Mutating a minibinder against F-box only protein 36b

The target is F-box only protein 36b from Acanthomorphata, with the sequence: MASLLTEPLFEISGSGPPPNNNFYSLTVTKAEVIWRWWRISPRSVYRTSKPGQLKESHQDFLDDPELQRDVSMVFGLHILQYIKALCQGHYDYLERLPDSLLLRIINYLELEHVVQLERTSHKLRQLCGSEEFWEQAVRQRCNTVSADVAALALQVGWRSIFFTHKLQLQKLISRRKLKSEELPHPGVAPELSLGTDSHSDPRSSSHCEDQNPEQTCGSKS

The starting binder is: MDEELLEEIKELREEMLKALQEAIKLALEVMDSFPSPEEKKKFKKRAGKVLKLQAKMGKAAVKFFEDAISSGASSEELQEIADQWKEAFQ

All structures and binding outcomes here are computed predictions, with no measurements behind them.

Would mutating the binder's phenylalanine 89 to methionine strengthen its grip on the target? Yes, predicted binding improves. This position in the third helix rests against the target's Tyr93 both before and after. Since the partner is unchanged, the gain may come from a flexible hydrophobic chain fitting the tyrosine better than a rigid ring does. Met89 joins the working design.

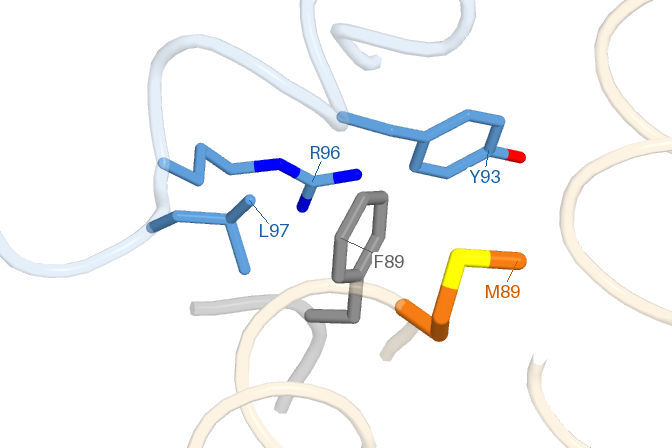
Phenylalanine 89 to methionine, with the old side chain gray, the new one orange, and the target's Tyr93, Arg96 and Leu97 blue. Each close-up shows one of several predicted models, with close polar atoms joined by dashes; a bond that most other predictions lack is treated as absent in the text.

What does changing alanine 60 to valine do to affinity for the target? It lowers predicted affinity sharply. Ala60, in the binder's second helix, sits against the target's Ile105, Tyr108 and Leu109. Valine keeps the tyrosine and leucine but loses Ile105. A larger side chain making less contact suggests a tight spot, where a branched residue holds the helices apart. Alanine stays.

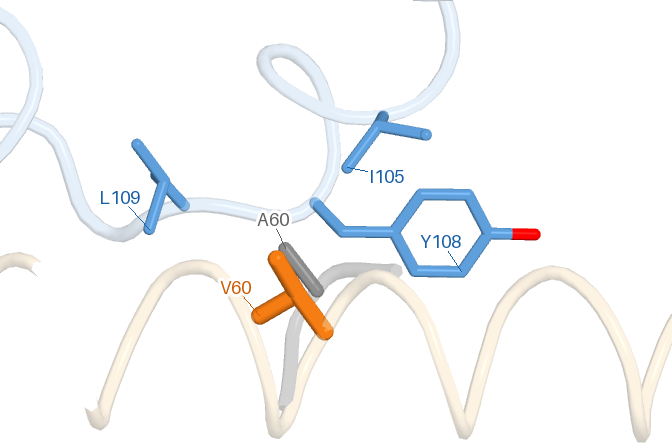
Alanine 60 to valine, beside the target's Ile105, Tyr108 and Leu109.

Does changing valine 50 to alanine do anything to binding at all? Yes, it is predicted to strengthen it. Either residue at this second-helix position touches the target's Leu4 and Leu5. Elsewhere, binder Glu39 gains a hydrogen bond to the backbone of target Ser13, and binder Lys42 gains a salt bridge to target Glu11, while binder Phe34 leaves target Ile79. The smaller residue may let the helix settle more favorably against the target's N-terminal stretch. Ala50 is carried forward.

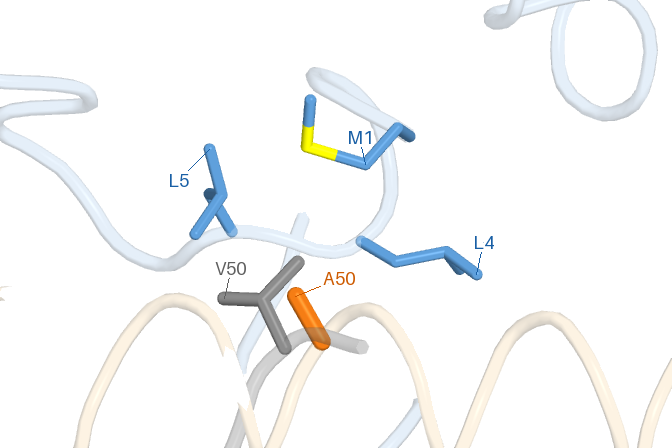
Valine 50 to alanine, with the target's Met1, Leu4 and Leu5.

Would mutating phenylalanine 64 to glycine tighten the binder's hold? No, computed binding stays roughly where it was. The ring reaches from the second helix to the target's Leu101, Arg104, Ile105 and Tyr108, whereas glycine only grazes Arg104 and Tyr108. New contacts from binder Met57 to target Ile105 and from binder Trp85 to target Leu101 may make up for the missing ring. The working design keeps Phe64.

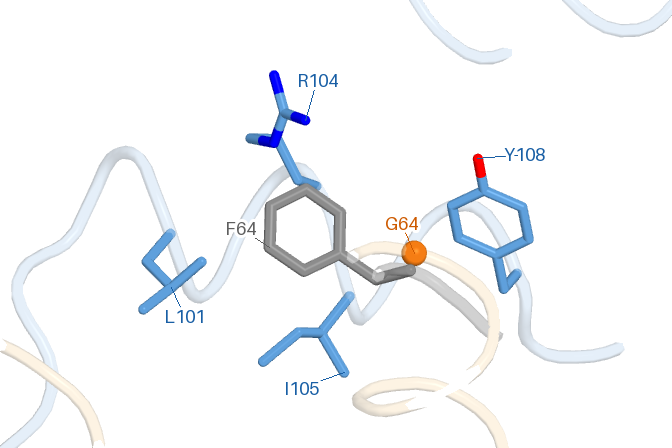
Phenylalanine 64 to glycine, facing the target's Leu101, Arg104, Ile105 and Tyr108.

What does mutating alanine 47 to arginine do to affinity? It lowers the modelled affinity. Alanine, in the second helix, hardly reaches the target's Leu5, while arginine forms a hydrogen bond with the target's Tyr82. Some hydrophobic contacts appear elsewhere, but binder Glu39 and Arg46 lose hydrogen bonds to the target's Ser13 backbone and Thr6, respectively, and binder Glu22 leaves target Tyr91. Making room for arginine apparently costs more than its new bond returns, and Ala47 remains.

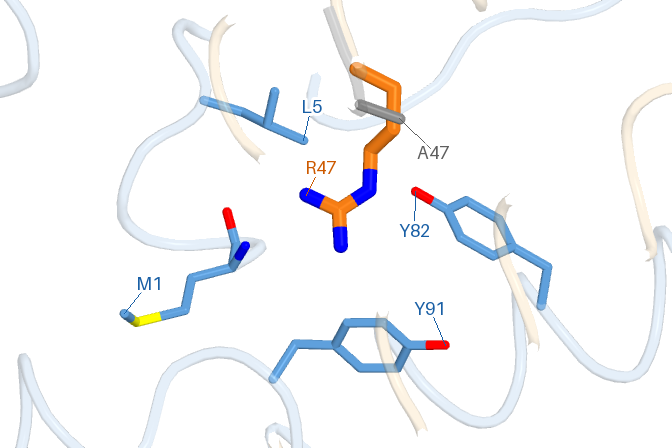
Alanine 47 to arginine, among the target's Met1, Leu5, Tyr82 and Tyr91.

Does combining glutamate 29 to threonine, leucine 53 to histidine, lysine 63 to leucine and alanine 88 to glutamate affect binding at all? Yes, predicted binding weakens. Binder positions 29 and 63 keep their respective target partners, His78 and Tyr108. In the second helix, His53 loses leucine's contacts with the target's His113 and Leu117. In the third, Glu88 loses contact with target Tyr93 and a backbone hydrogen bond to target Arg96. Polar replacements may suit these nonpolar positions poorly, but no single mutation can be blamed, and none is kept.

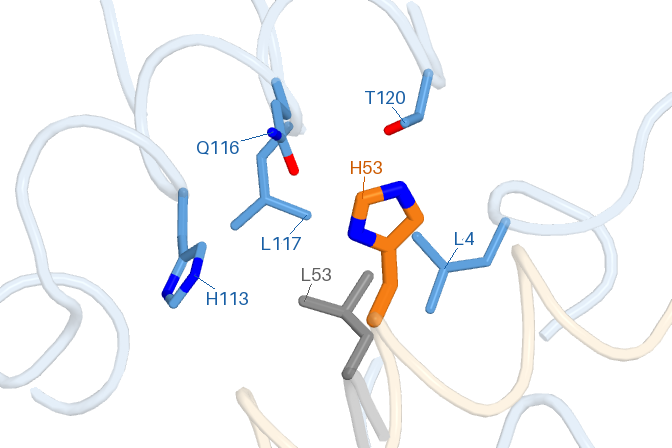
Leucine 53 to histidine, with the target's Leu4, His113, Gln116, Leu117 and Thr120.

Would changing phenylalanine 43 to tyrosine strengthen the grip? No, it is predicted to weaken it. Both rings extend from the second helix to the target's Phe10 and Tyr82, and tyrosine adds a hydrogen bond to Tyr82. Binder Phe34 regains target Ile79, but binder Leu26, Glu29 and Glu39 lose their respective links to the target's Tyr91, His78 and Ser13 backbone. Accommodating the hydroxyl may shift the surrounding interface. Phe43 stays.

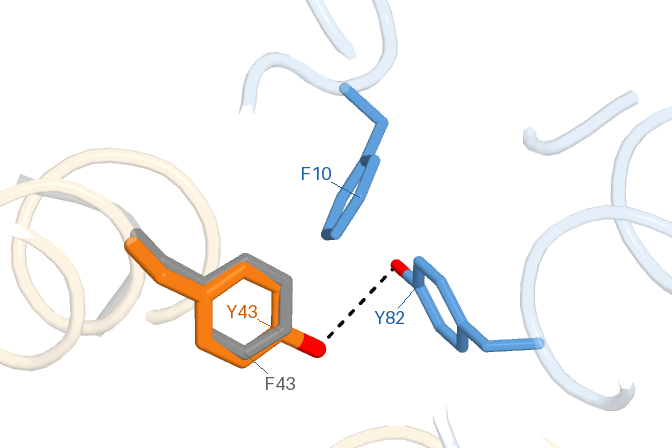
Phenylalanine 43 to tyrosine, next to the target's Phe10 and Tyr82.

What happens to affinity on mutating arginine 46 to glutamate? Predicted affinity is essentially unchanged. From the second helix, arginine donates hydrogen bonds to the target's backbone at Thr6 and Pro8, and to the Thr6 side chain. Glutamate loses these and only brushes target Leu5 and Thr6. The bonds may bring little net benefit, perhaps because water can replace them. The mutation is not adopted.

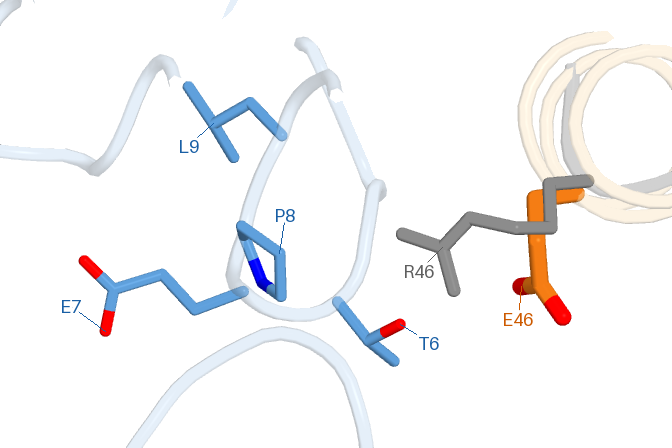
Arginine 46 to glutamate, along the target's Thr6, Glu7, Pro8 and Leu9.

Does a variant with proline 35 to leucine, phenylalanine 43 to isoleucine, methionine 57 to valine and alanine 60 to serine bind any differently? Yes, it is predicted to bind far worse. It cannot be placed reliably on the target, so its contacts are unknown. In the working design, these residues respectively meet the target's Ile12; Phe10 and Tyr82; Leu94, Leu109 and Leu117; and Tyr108 and Leu109. Disturbing several hydrophobic patches together plausibly explains the loss, though the individual effects cannot be separated. The variant is set aside.

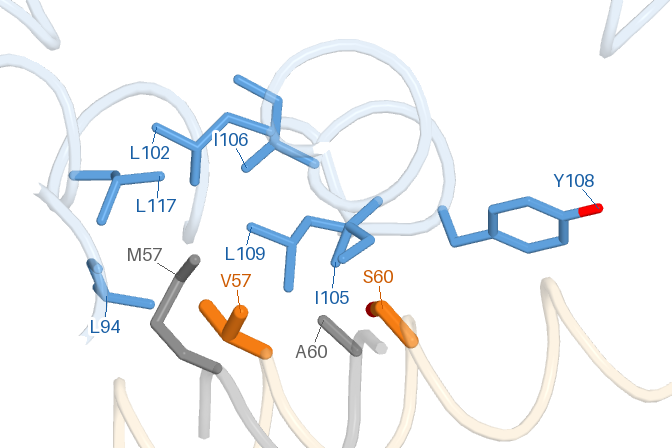
Methionine 57 to valine and alanine 60 to serine, with target residues including Leu94, Tyr108, Leu109 and Leu117.

Would phenylalanine 34 to methionine, proline 35 to lysine, arginine 46 to lysine and glutamine 84 to asparagine together improve the hold? No, modelled binding stays about level. In the binder's loop, Met34 still covers target Phe10 and Ile12, while Lys35 gives up Ile12 and finds no lasting partner. Binder Lys46 keeps the bonds to the target's backbone and touches its Leu5, and binder Asn84 still meets target Pro98. These mostly preserved contacts fit the outcome, and the working design is unchanged.

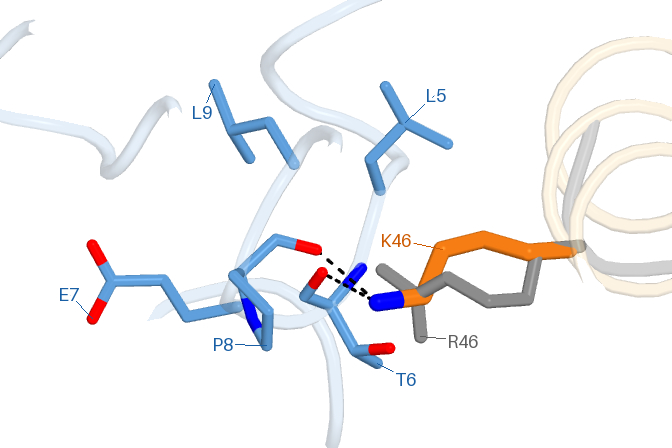
Arginine 46 to lysine, beside the target's stretch from Leu5 to Leu9.

What do glutamate 29 to aspartate, glutamate 39 to glutamine, arginine 46 to lysine and tryptophan 85 to phenylalanine together do to affinity? They raise predicted affinity. Binder Asp29 stays against target His78, binder Gln39 keeps only the backbone bond to target Ser13, and binder Lys46 touches target Leu5 while bonding to the Thr6 and Pro8 backbone. In the third helix, Phe85 retains the target's Leu97 and Ile105 and trades Tyr93 for Leu101, which binder Gln84 now also reaches. Better packing around that leucine may help, but this variant isolates no mutation. All four enter the working design.

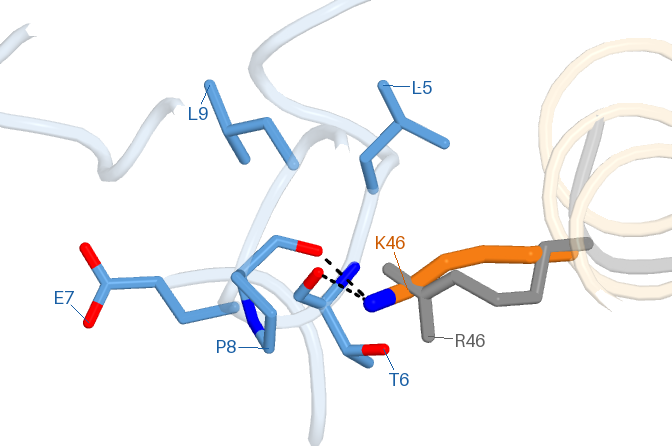
Arginine 46 to lysine, with the target's Leu5, Thr6, Glu7, Pro8 and Leu9.

Would mutating valine 30 to alanine make the binder grip harder? No, binding is expected to stay much the same. Valine, in the first helix, leans on the target's His78, Ile79 and Tyr82, and alanine only skims them. Close packing at this position therefore seems to contribute little. Val30 is retained.

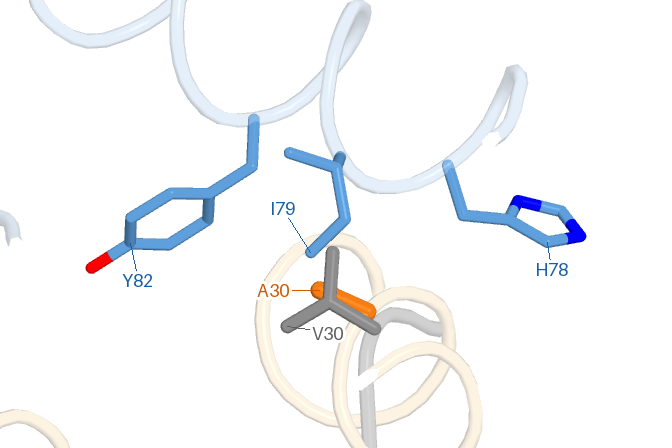
Valine 30 to alanine, opposite the target's His78, Ile79 and Tyr82.

Does changing phenylalanine 34 to leucine do anything to binding? Not really, the prediction is neutral. This loop residue keeps the target's Ile12 but lets go of its Phe10. Binder Val30 picks up that phenylalanine while leaving target His78, which may compensate, and binder Ala23 parts from target Met1. The working design keeps Phe34.

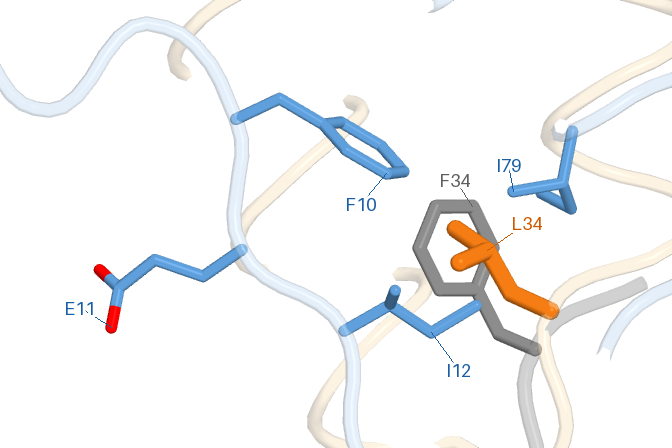
Phenylalanine 34 to leucine, near the target's Phe10, Glu11, Ile12 and Ile79.

What becomes of affinity with glutamine 39 to glutamate, lysine 46 to asparagine, alanine 60 to valine and methionine 89 to phenylalanine? Computed affinity falls. Binder Glu39 makes more contact with target Ile12 and Ser13, but binder Asn46 loses the hydrogen bonds to the target's backbone. Positions 60 and 89 keep their partners. Earlier single mutations favor alanine at 60 and methionine at 89, making those changes reasonable suspects, although this variant cannot divide the blame. None of the mutations is carried forward.

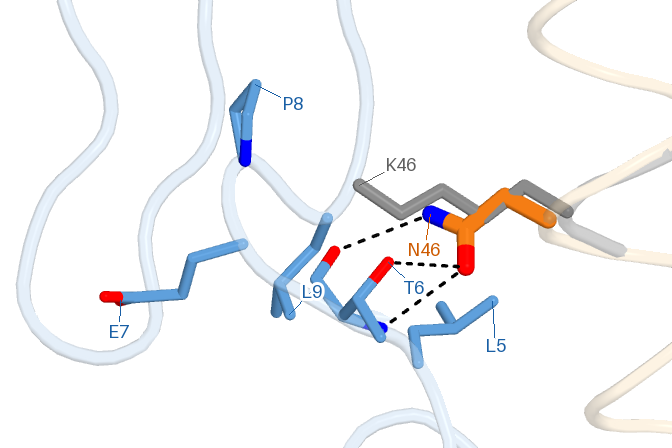
Lysine 46 to asparagine, alongside the target's residues from Leu5 to Leu9.

Would mutating lysine 49 to isoleucine strengthen the hold on the target? No, predicted binding hardly moves. Lys49, in the second helix, has a backbone hydrogen bond to the target's Gln116, with which isoleucine makes only faint contact. Binder Leu53 also loses target Leu4 and Leu117. The contacts do not explain why these losses are tolerated. Lys49 stays.

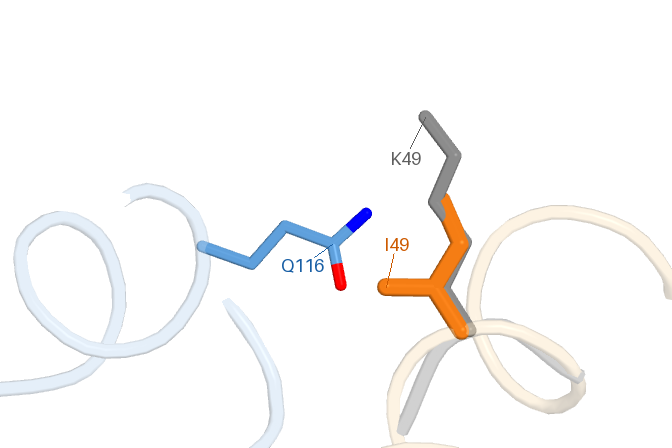
Lysine 49 to isoleucine, beside the target's Gln116.

Does changing phenylalanine 64 to leucine affect binding at all? Yes, it greatly weakens predicted binding. The ring lies against the target's Leu101, Arg104, Ile105 and Tyr108, but the leucine variant yields no trustworthy bound arrangement to compare. Lost bulk alone cannot be the reason, since glycine is tolerated here in an earlier working design. Leucine's branched shape or the mutations adopted since may matter, but the cause is unresolved. Phe64 is kept.

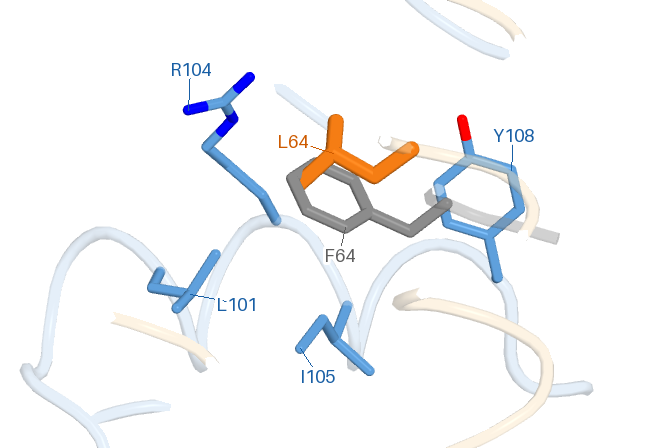
Phenylalanine 64 to leucine, overlaid on the working design's pose, with the target's Leu101, Arg104, Ile105 and Tyr108.

The best design overall carries Asp29, Gln39, Lys46, Ala50, Phe85 and Met89. Its interface is modelled with confidence, and it is predicted to bind far better than the starting binder.

Its sequence is: MDEELLEEIKELREEMLKALQEAIKLALDVMDSFPSPEQKKKFKKKAGKALKLQAKMGKAAVKFFEDAISSGASSEELQEIADQFKEAMQ

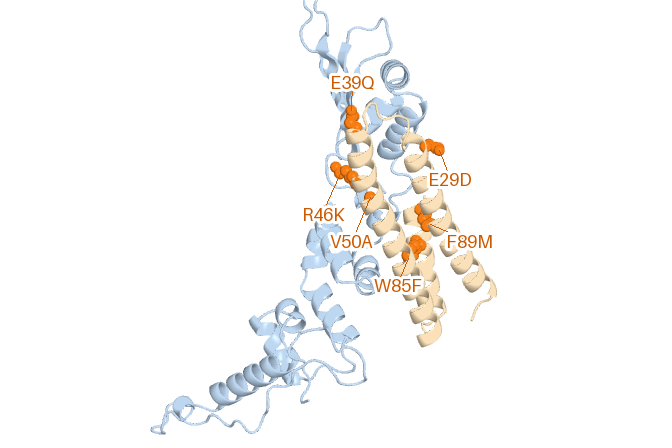
The whole final complex, with the target pale blue, the binder pale orange and side chains that differ from the start as orange spheres.

The predictions favor a binder with a closely fitted, mostly hydrophobic face. In its second helix, Phe43 meets target Phe10 and Tyr82, while Leu53, Met57 and Phe64 cover a target surface that includes Leu101, Ile105, Tyr108, Leu109 and Leu117. Support for Leu53 and Met57 comes only from their contacts and from combined mutations. Between these larger residues, small ones are preferred, with alanine at binder positions 47, 50 and 60. In the third helix, the predictions favor methionine at 89 against target Tyr93 and, as part of a group of mutations, phenylalanine at 85 against target Leu97, Leu101 and Ile105.

Binder positions 30, 34, 46 and 49 appear more forgiving. The changes to avoid, by these predictions, are valine at 60, leucine at 64, and simultaneous replacement of several hydrophobic contact residues. Tyrosine at 43 and arginine at 47 are also disfavored: each gains a hydrogen bond to target Tyr82 but loses contacts elsewhere, suggesting that fit matters more here than an extra polar bond.